Mutating a minibinder against an archaeal NTF2 family protein

The target is a nuclear transport factor 2 (NTF2) family protein from a Thermoplasmatota archaeon, or possibly one domain of it.

Target sequence: MQHTTKSETVLMAFERYIDAFNNCDLEEIKRQLNVDVEIQFNGAIASQGRDTIIPDYDSDFKIGKQVEVTRGPVIQDNGETVDVDVTLVATTPGIEVVQLDVVYKYDVSSMTQVRHIIDNVKKLSS

The binder is a helical miniprotein of 64 residues.

Starting design: MTDEEKLLEFKEEQTKDLNDFLKAIAYKIFINMSKRGLAKGESVEKIKEENKVLADGFKKNQKQ

Modelled complex:
């Protein structure tokens, strides 16, 4: 008998994803990203493909970017995906603090993120 | 003008009124979207449509 729900399983995966980002664990980031992952900004497709976006994570790691969940995570099972709805604050020391809203859509059968829907990007004063 | 030149001109027009922070983000994404669209054989008109959706979202973010 399974003692965790799909939503709980995805929440645990998302927490691992955030921890991986903050620990510069590129291997875990790769495991979490679907090969065909799609990044949307403001409803437009900004990037497609894990191989296309991995260099962006590597760049973020090199400048010391850290992320914190400041709203949510709100988990919603939409049948085909389980969605994680958050506000993130991304801090790059000595450079900037950025706030953004993100919905991470998980495909539960593969436990990979198939889409990031990014909105409301703004720079915060420090 | 080449398709690349038309898209560059459009990107400048769409980003001219954004603050420096949003302009930098939007410009990088516009370049990537345009390269992808041209590589797929999409028309300049379709690529402009997609870029306009992005730009309108950034303009909305700036007004909030």
């Amino acid at each position: 008998m399974q003692h965790t729900t799909k939503s709980e399983t995805v929440l645990m995966a998302f927490e691992r994803y955030i921890d991986a980002f903050n620990n510069c664990d590129l291997e875990e980031i790769k495991r979490q990203l679907n090969v065909d992952v799609e990044i949307q900004f403001n409803g437009a497709i900004a990037s497609q493909g894990r191989d296309t976006i991995i260099p962006d994570y590597d760049s973020d790691f090199k400048i010391g970017k850290q992320v914190e969940v400041t709203r949510g995570p709100v988990i919603q099972d939409n049948g085909e995906t389980v969605d994680v709805d958050v506000t993130l604050v991304a801090t790059t020391p000595g450079i900037e603090v950025v706030q953004l809203d993100v919905v991470y859509k998980y495909d539960v059968s593969s436990m990979t993120q198939v889409r990031h829907i990014i909105d409301n990007v703004k720079k915060l004063s420090s | 003008m080449t398709d690349e030149e038309k898209l560059l001109e459009f990107k400048e027009e769409q980003t001219k009124d954004l603050n420096d922070f949003l302009k930098a983000i939007a410009y990088k994404i516009f370049i990537n979207m345009s390269k992808r669209g041209l590589a797929k054989g999409e028309s300049v008109e379709k690529i402009k449509e997609e870029n306009k959706v992005l730009a309108d979202g950034f303009k909305k973010n700036q007004k909030q």

The site takes in a strand-and-loop stretch of the target from Phe41 to Gln48, the helical residues Thr52 and Asp56, and a neighboring patch formed by Glu96, Val98 and Asn120 through Lys123. No affinity has been measured here: the structures and the outcomes are all predictions.

At the start, the binder's second helix lays Phe21 against the target's Val98 and Val121 through Lys123, and Ile29 against Phe41 and Ala46. Its Lys28, Arg36 and Lys40 supply polar contacts. From the third helix, Val53, Leu54 and Phe58 cover the target's Phe41 and Ala44, and Asn61 meets Asn120. Each mutant is made from, and compared with, the best design so far, called the working design.

L22G is predicted to be harmful. Leu22, in the second helix, only grazes the target's Val121, and glycine keeps no steady contact. The binder's Val53 picks up the target's Gly43, while Leu54 leaves Ala44. With so little direct contact at stake, glycine's poor helix propensity may be part of the cost.

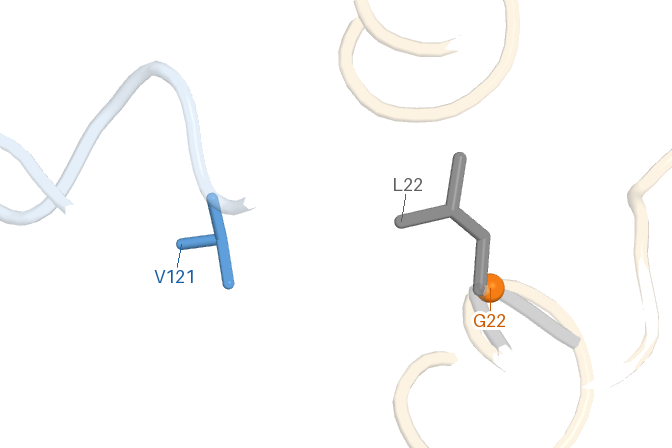
L22G beside the target's Val121, with the old side chain gray, the new one orange and target residues blue. Dashes in these pictures mark polar contacts in a single prediction; some don't hold up in repeat predictions, and the text doesn't count them.

L54A with F58M scores far below the working design. These third-helix residues both lie against the target's Phe41, and Leu54 also touches Ala44 and hydrogen bonds through its backbone to Asn42. The mutant cannot be placed reliably on the target. Thinning the hydrophobic cover of Phe41 is a plausible cause, though the two mutations cannot be separated.

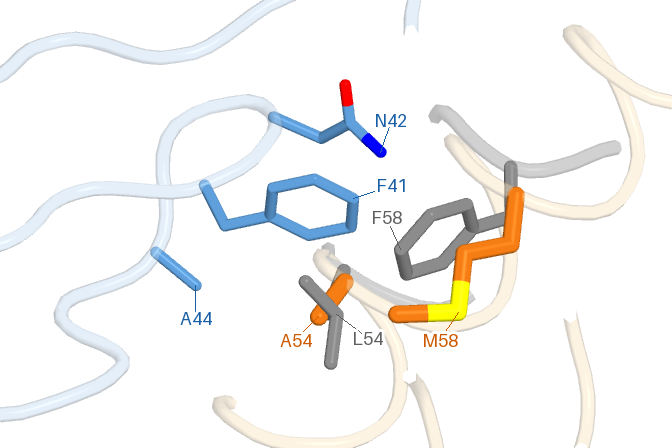
L54A and F58M with the target's Phe41, Asn42 and Ala44.

R36K leaves predicted affinity about unchanged. Arg36 rests against the target's Ile45 and hydrogen bonds to the backbone of Ile45 and Ala46, whereas lysine bonds to Gln48. The binder's Phe58 and Asn61 gain contact with Asn42, while Lys28 loses its salt bridge to Asp56 and Leu54 leaves Phe41. The exchanges seem to balance, and arginine stays.

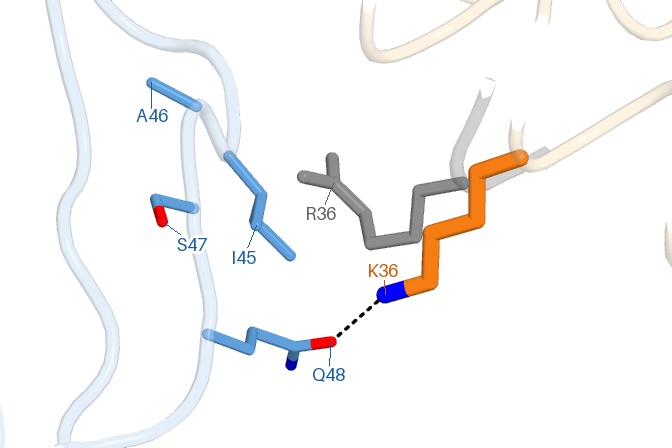
R36K with the target's Ile45, Ala46, Ser47 and Gln48.

With N61D, predicted affinity increases. Asn61, late in the third helix, simply rests against the target's Asn120. Aspartate keeps that contact and adds hydrogen bonds to Asn42 and to the backbone of Asn120 and Val121, while the binder's Phe58 reaches Val121. A carboxylate is a good acceptor for amide NH groups, which probably suits these loops. This mutant becomes the working design.

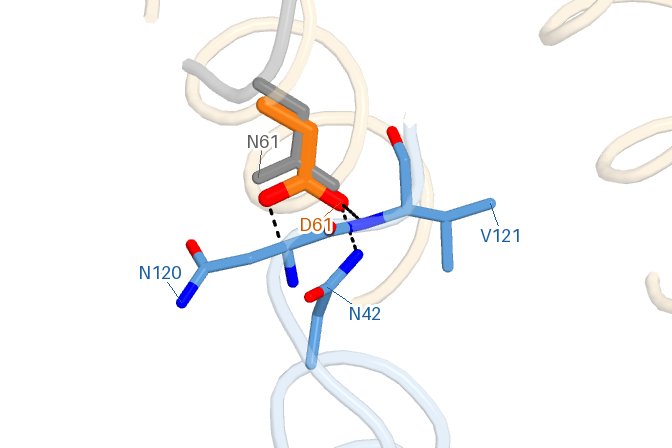
N61D with the target's Asn42, Asn120 and Val121.

Q64E scores below the working design. The binder's last residue brushes the target's Asn120, and as glutamate it also brushes Lys122 without forming a salt bridge. These faint contacts do not explain the decline.

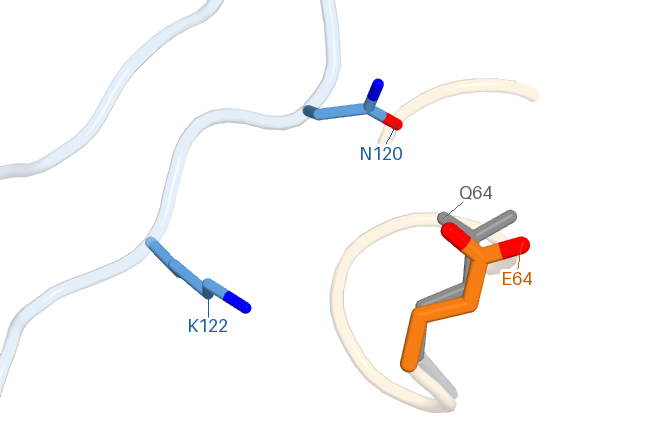
Q64E with the target's Asn120 and Lys122.

F21Q together with D61S is predicted to be very harmful. Phe21 lies across the target's Val98, Val121, Lys122 and Lys123, and Asp61 makes the hydrogen bonds just gained. Glutamine lacks the broad nonpolar face and serine lacks the charge and reach. No dependable binding mode emerges, and either loss, or both, could be responsible.

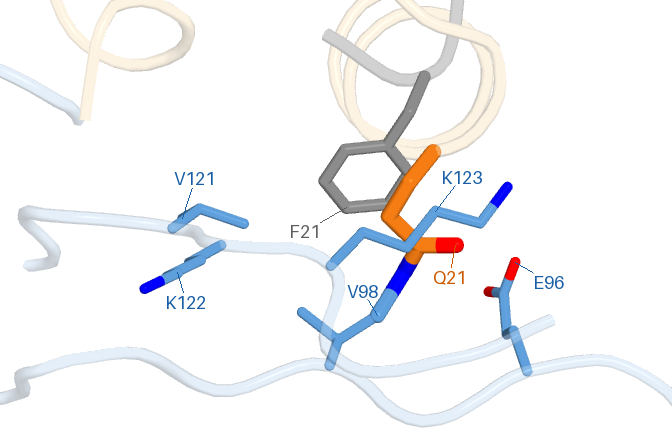
F21Q with the target's Glu96, Val98, Val121, Lys122 and Lys123.

K40N is predicted to be harmless, though no improvement. In the current model, Lys40 of the second helix only skims the target's Gln48, and the shorter asparagine has no lasting contact. This peripheral contact appears dispensable, but the working design keeps its lysine.

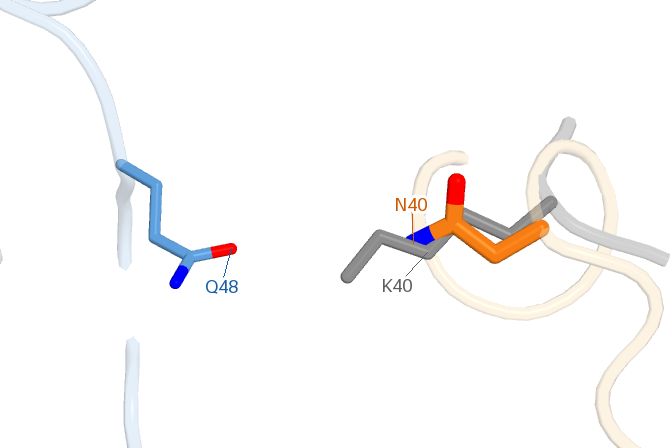
K40N with the target's Gln48.

For L54V, predicted affinity decreases. Leucine spans the target's Phe41 and Ala44, while valine reaches only Ala44. The binder's Phe21 also loses Lys122, and Val53 loses Ala44. Valine is still hydrophobic, but it seems too short or the wrong shape for this spot.

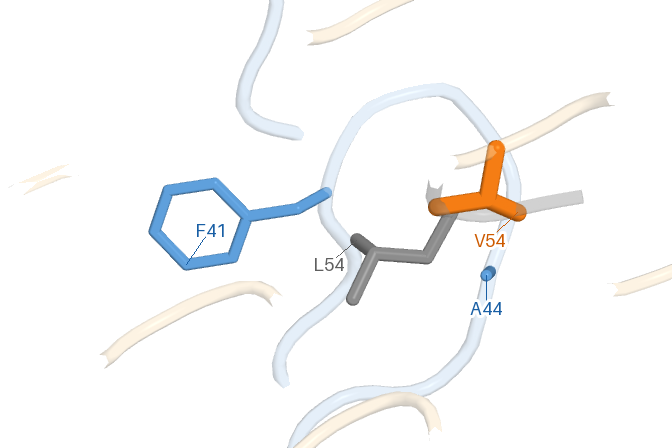
L54V with the target's Phe41 and Ala44.

G57A scores far below the working design. Gly57, in the third helix, makes only glancing contact with the target's Asn42, yet with alanine the complex has no convincing arrangement. Alanine normally favors a helix, so the likely inference is that even a methyl group crowds this close approach to the target's loop.

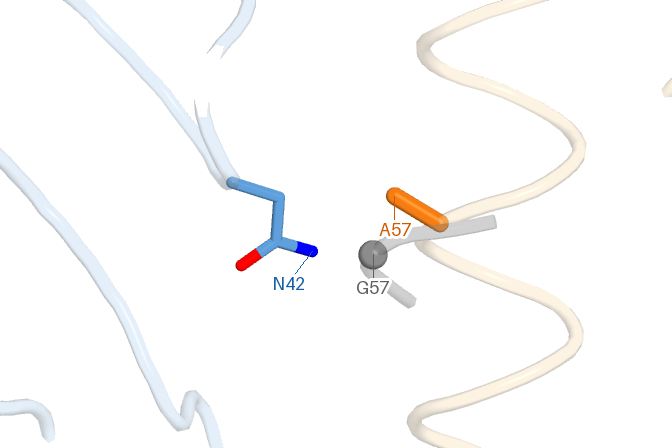
G57A with the target's Asn42.

I29D causes a large decrease in predicted affinity. Ile29 sits midway along the second helix against the target's Phe41 and Ala46, and the aspartate mutant finds no reliable placement. Those nonpolar side chains offer nothing to repay stripping water from a carboxylate, which probably accounts for the loss.

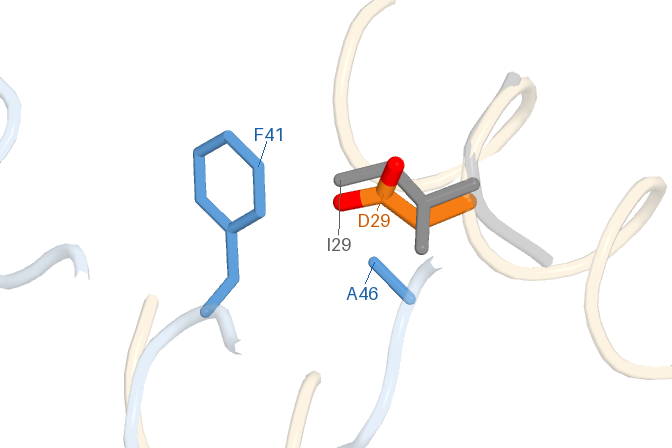
I29D laid onto the earlier design's pose, with the target's Phe41 and Ala46.

I25L is predicted to be helpful. Ile25, in the second helix, lightly touches the target's Val121, and leucine lightly touches Phe41 as well. That is a small change in contacts, so the reason is uncertain; leucine may fit better between these nonpolar residues, and it also favors a helix more. Leu25 joins Asp61 in the working design.

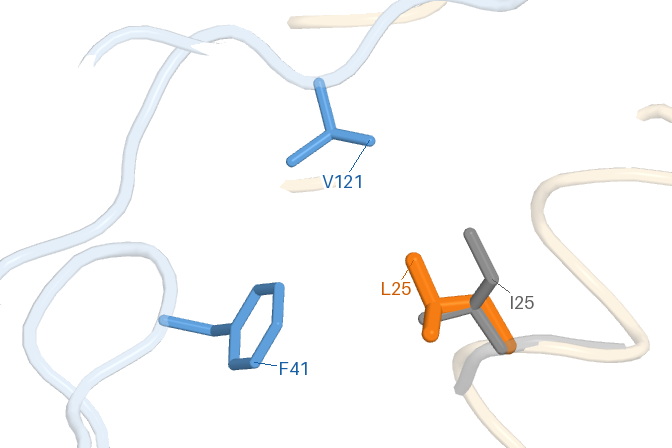
I25L with the target's Phe41 and Val121.

The pair R36Q and K40Y scores far below this working design. Here Arg36 bonds to the backbone of the target's Ile45 and Ala46 and leans on Ile45 and Gln48, while Lys40 hydrogen bonds to Gln48. Gln36 merely skirts Ala46 through Gln48, and Tyr40 holds no steady contact. Each position has tolerated another substitution alone, so the trouble may lie in these particular side chains or in losing both polar attachments at once.

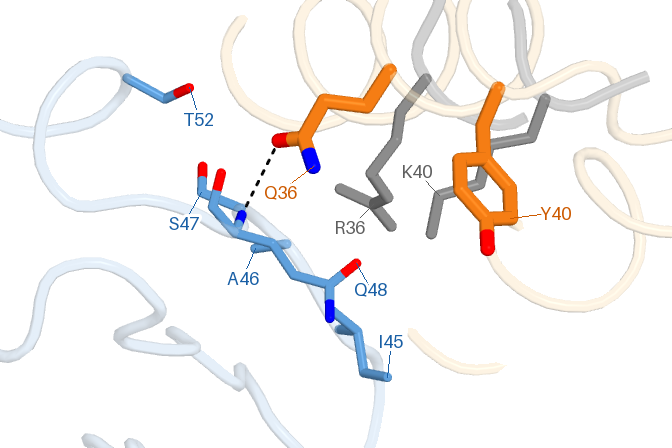
R36Q and K40Y with the target's Ile45 through Gln48 and Thr52.

Combining K40N with F58L is predicted to be harmful. Asn40 gives up the bond to the target's Gln48. Phe58 lies against Phe41 and Val121, whereas leucine just grazes Asn42. The binder's Leu25, Met33 and Val53 gain contacts with Phe41, Ala44 and Gly43, respectively, and Leu54 loses Ala44. Since K40N alone was neutral, the lost ring is the likelier cause, although that test used an earlier working design.

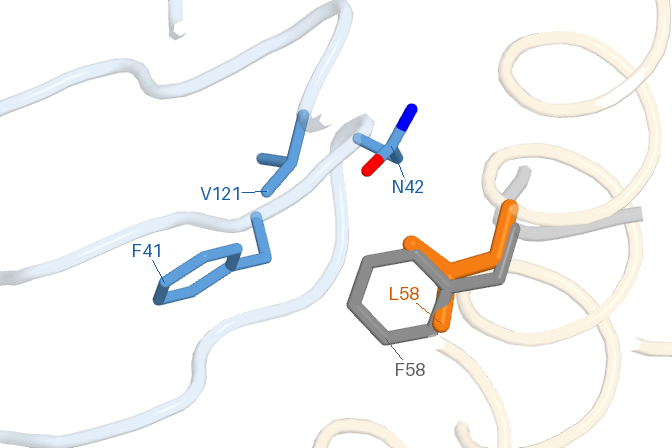
F58L with the target's Phe41, Asn42 and Val121.

L54I scores below the working design. Isoleucine keeps leucine's contacts with the target's Phe41 and Ala44 and adds a backbone hydrogen bond to Asn42. The binder's Met33 gains Ala46 and Phe58 gains Asn42, but Asp61 loses its bond to Asn42. The contacts give no clear explanation. Valine and isoleucine both branch at the beta carbon, a shape that may sit less well in this helix.

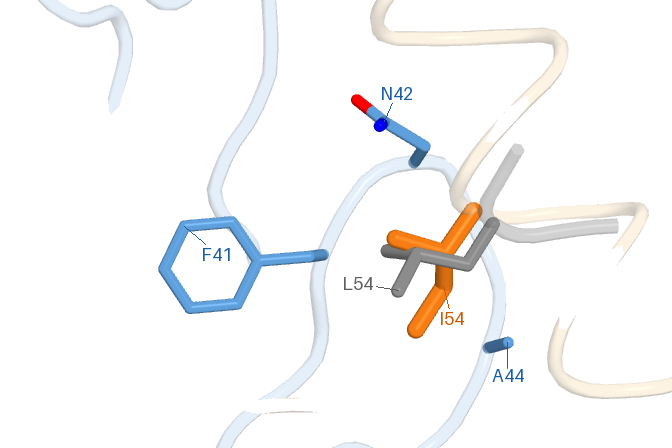
L54I with the target's Phe41, Asn42 and Ala44.

With L22Y and N32K, both in the second helix, predicted affinity increases. Where Leu22 grazed the target's Val121, tyrosine lies against it and hydrogen bonds to its backbone. Where Asn32 brushed Ala46 and Ser47, the longer, positive lysine forms a salt bridge with Asp56. Elsewhere the binder's Met33 gains Ala46, Phe58 gains Asn42, and Leu54 trades its Ala44 contact for a backbone bond to Asn42. Asp61 loses its bond to Asn42, so that bond is apparently not essential. Either mutation could account for the gain, and both enter the working design.

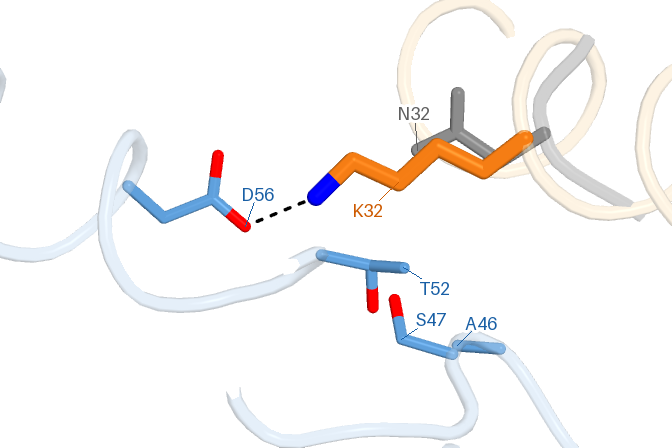
N32K with the target's Ala46, Ser47, Thr52 and Asp56.

L54G with K59I is predicted to be severely harmful, and the binder's position becomes uncertain. Glycine removes the side chain that meets the target's Phe41 and may loosen the third helix, while Lys59 has no steady target contact to lose. The other results at position 54 point toward L54G, but an effect of K59I cannot be excluded.

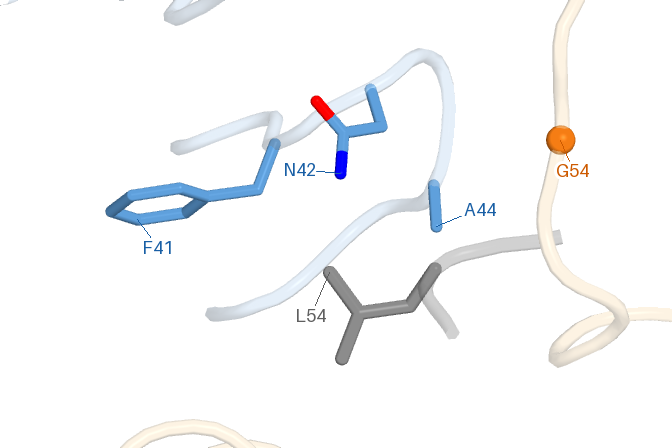
L54G laid onto the earlier design's pose, with the target's Phe41, Asn42 and Ala44.

Y27K scores level with the working design. Neither tyrosine nor lysine at this second-helix position makes steady contact with the target, which probably explains why so different a side chain is tolerated. Tyrosine is retained.

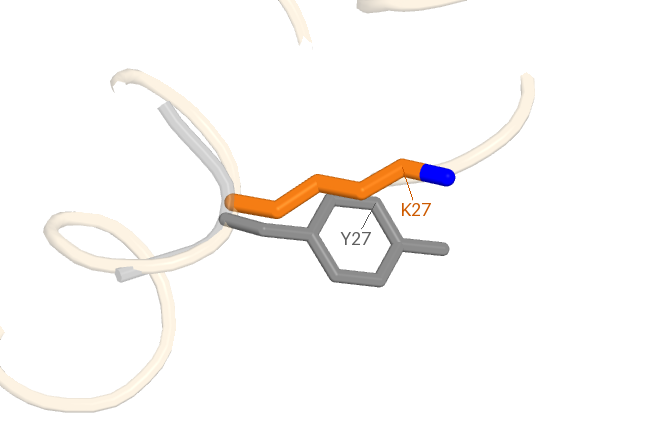
Y27K, with no target residue close enough to be drawn.

For M33Y, predicted affinity decreases sharply. Met33, in the second helix, lies against the target's Ala46, while tyrosine meets Ile45 instead. The binder's Leu54 regains Ala44, but Arg36 loses its contact with Ile45 and its backbone bonds to Ile45 and Ala46. The rigid ring may displace the arginine. R36K shed those bonds without penalty while bonding to Gln48, so their loss may be only part of the cause.

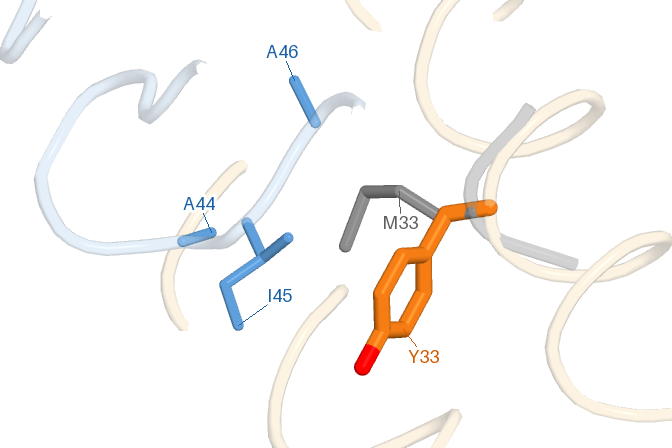
M33Y with the target's Ala44, Ile45 and Ala46.

The best design overall carries L22Y, I25L, N32K and N61D. It scores far above the starting design, and its interface is predicted with confidence.

Final design: MTDEEKLLEFKEEQTKDLNDFYKALAYKIFIKMSKRGLAKGESVEKIKEENKVLADGFKKDQKQ

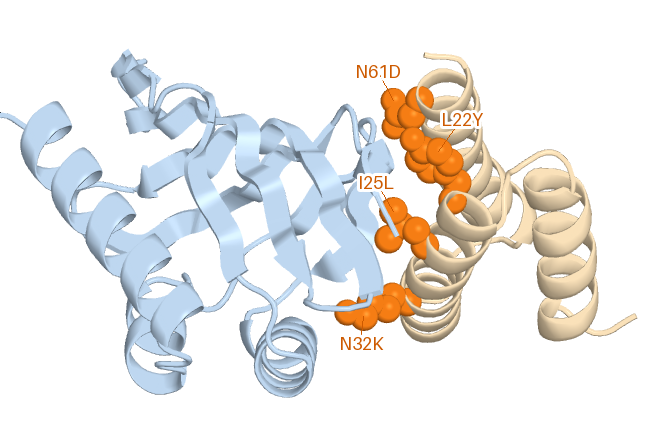
The final complex, with the target pale blue, the binder pale orange and side chains that differ from the start as orange spheres.

The predictions favor a binder with closely fitted hydrophobic cover over the target's Phe41, Ala44 and Ala46. Ile29, Met33, Val53, Leu54 and Phe58 provide it, and leucine is preferred to isoleucine at both 25 and 54. Glycine at 57 appears to leave needed room beside the target's Asn42. At the Val98 and Val121 patch, the favored design has aromatic rings at 21 and 22, though those rings were only tested in double mutants.

Around this core, the predictions favor polar groups with definite partners: aspartate at 61 by the target's Asn120 and Val121 backbone, lysine at 32 opposite Asp56 (introduced together with Tyr22), and a long basic side chain at 36 along Ile45 through Gln48. Positions 27 and 40 show some freedom. The changes to avoid are a carboxylate at 29 or 64, glycine at 22, a smaller or beta-branched residue at 54, even a methyl group at 57, a bulky ring at 33, and giving up the basic residues at 36 and 40 together.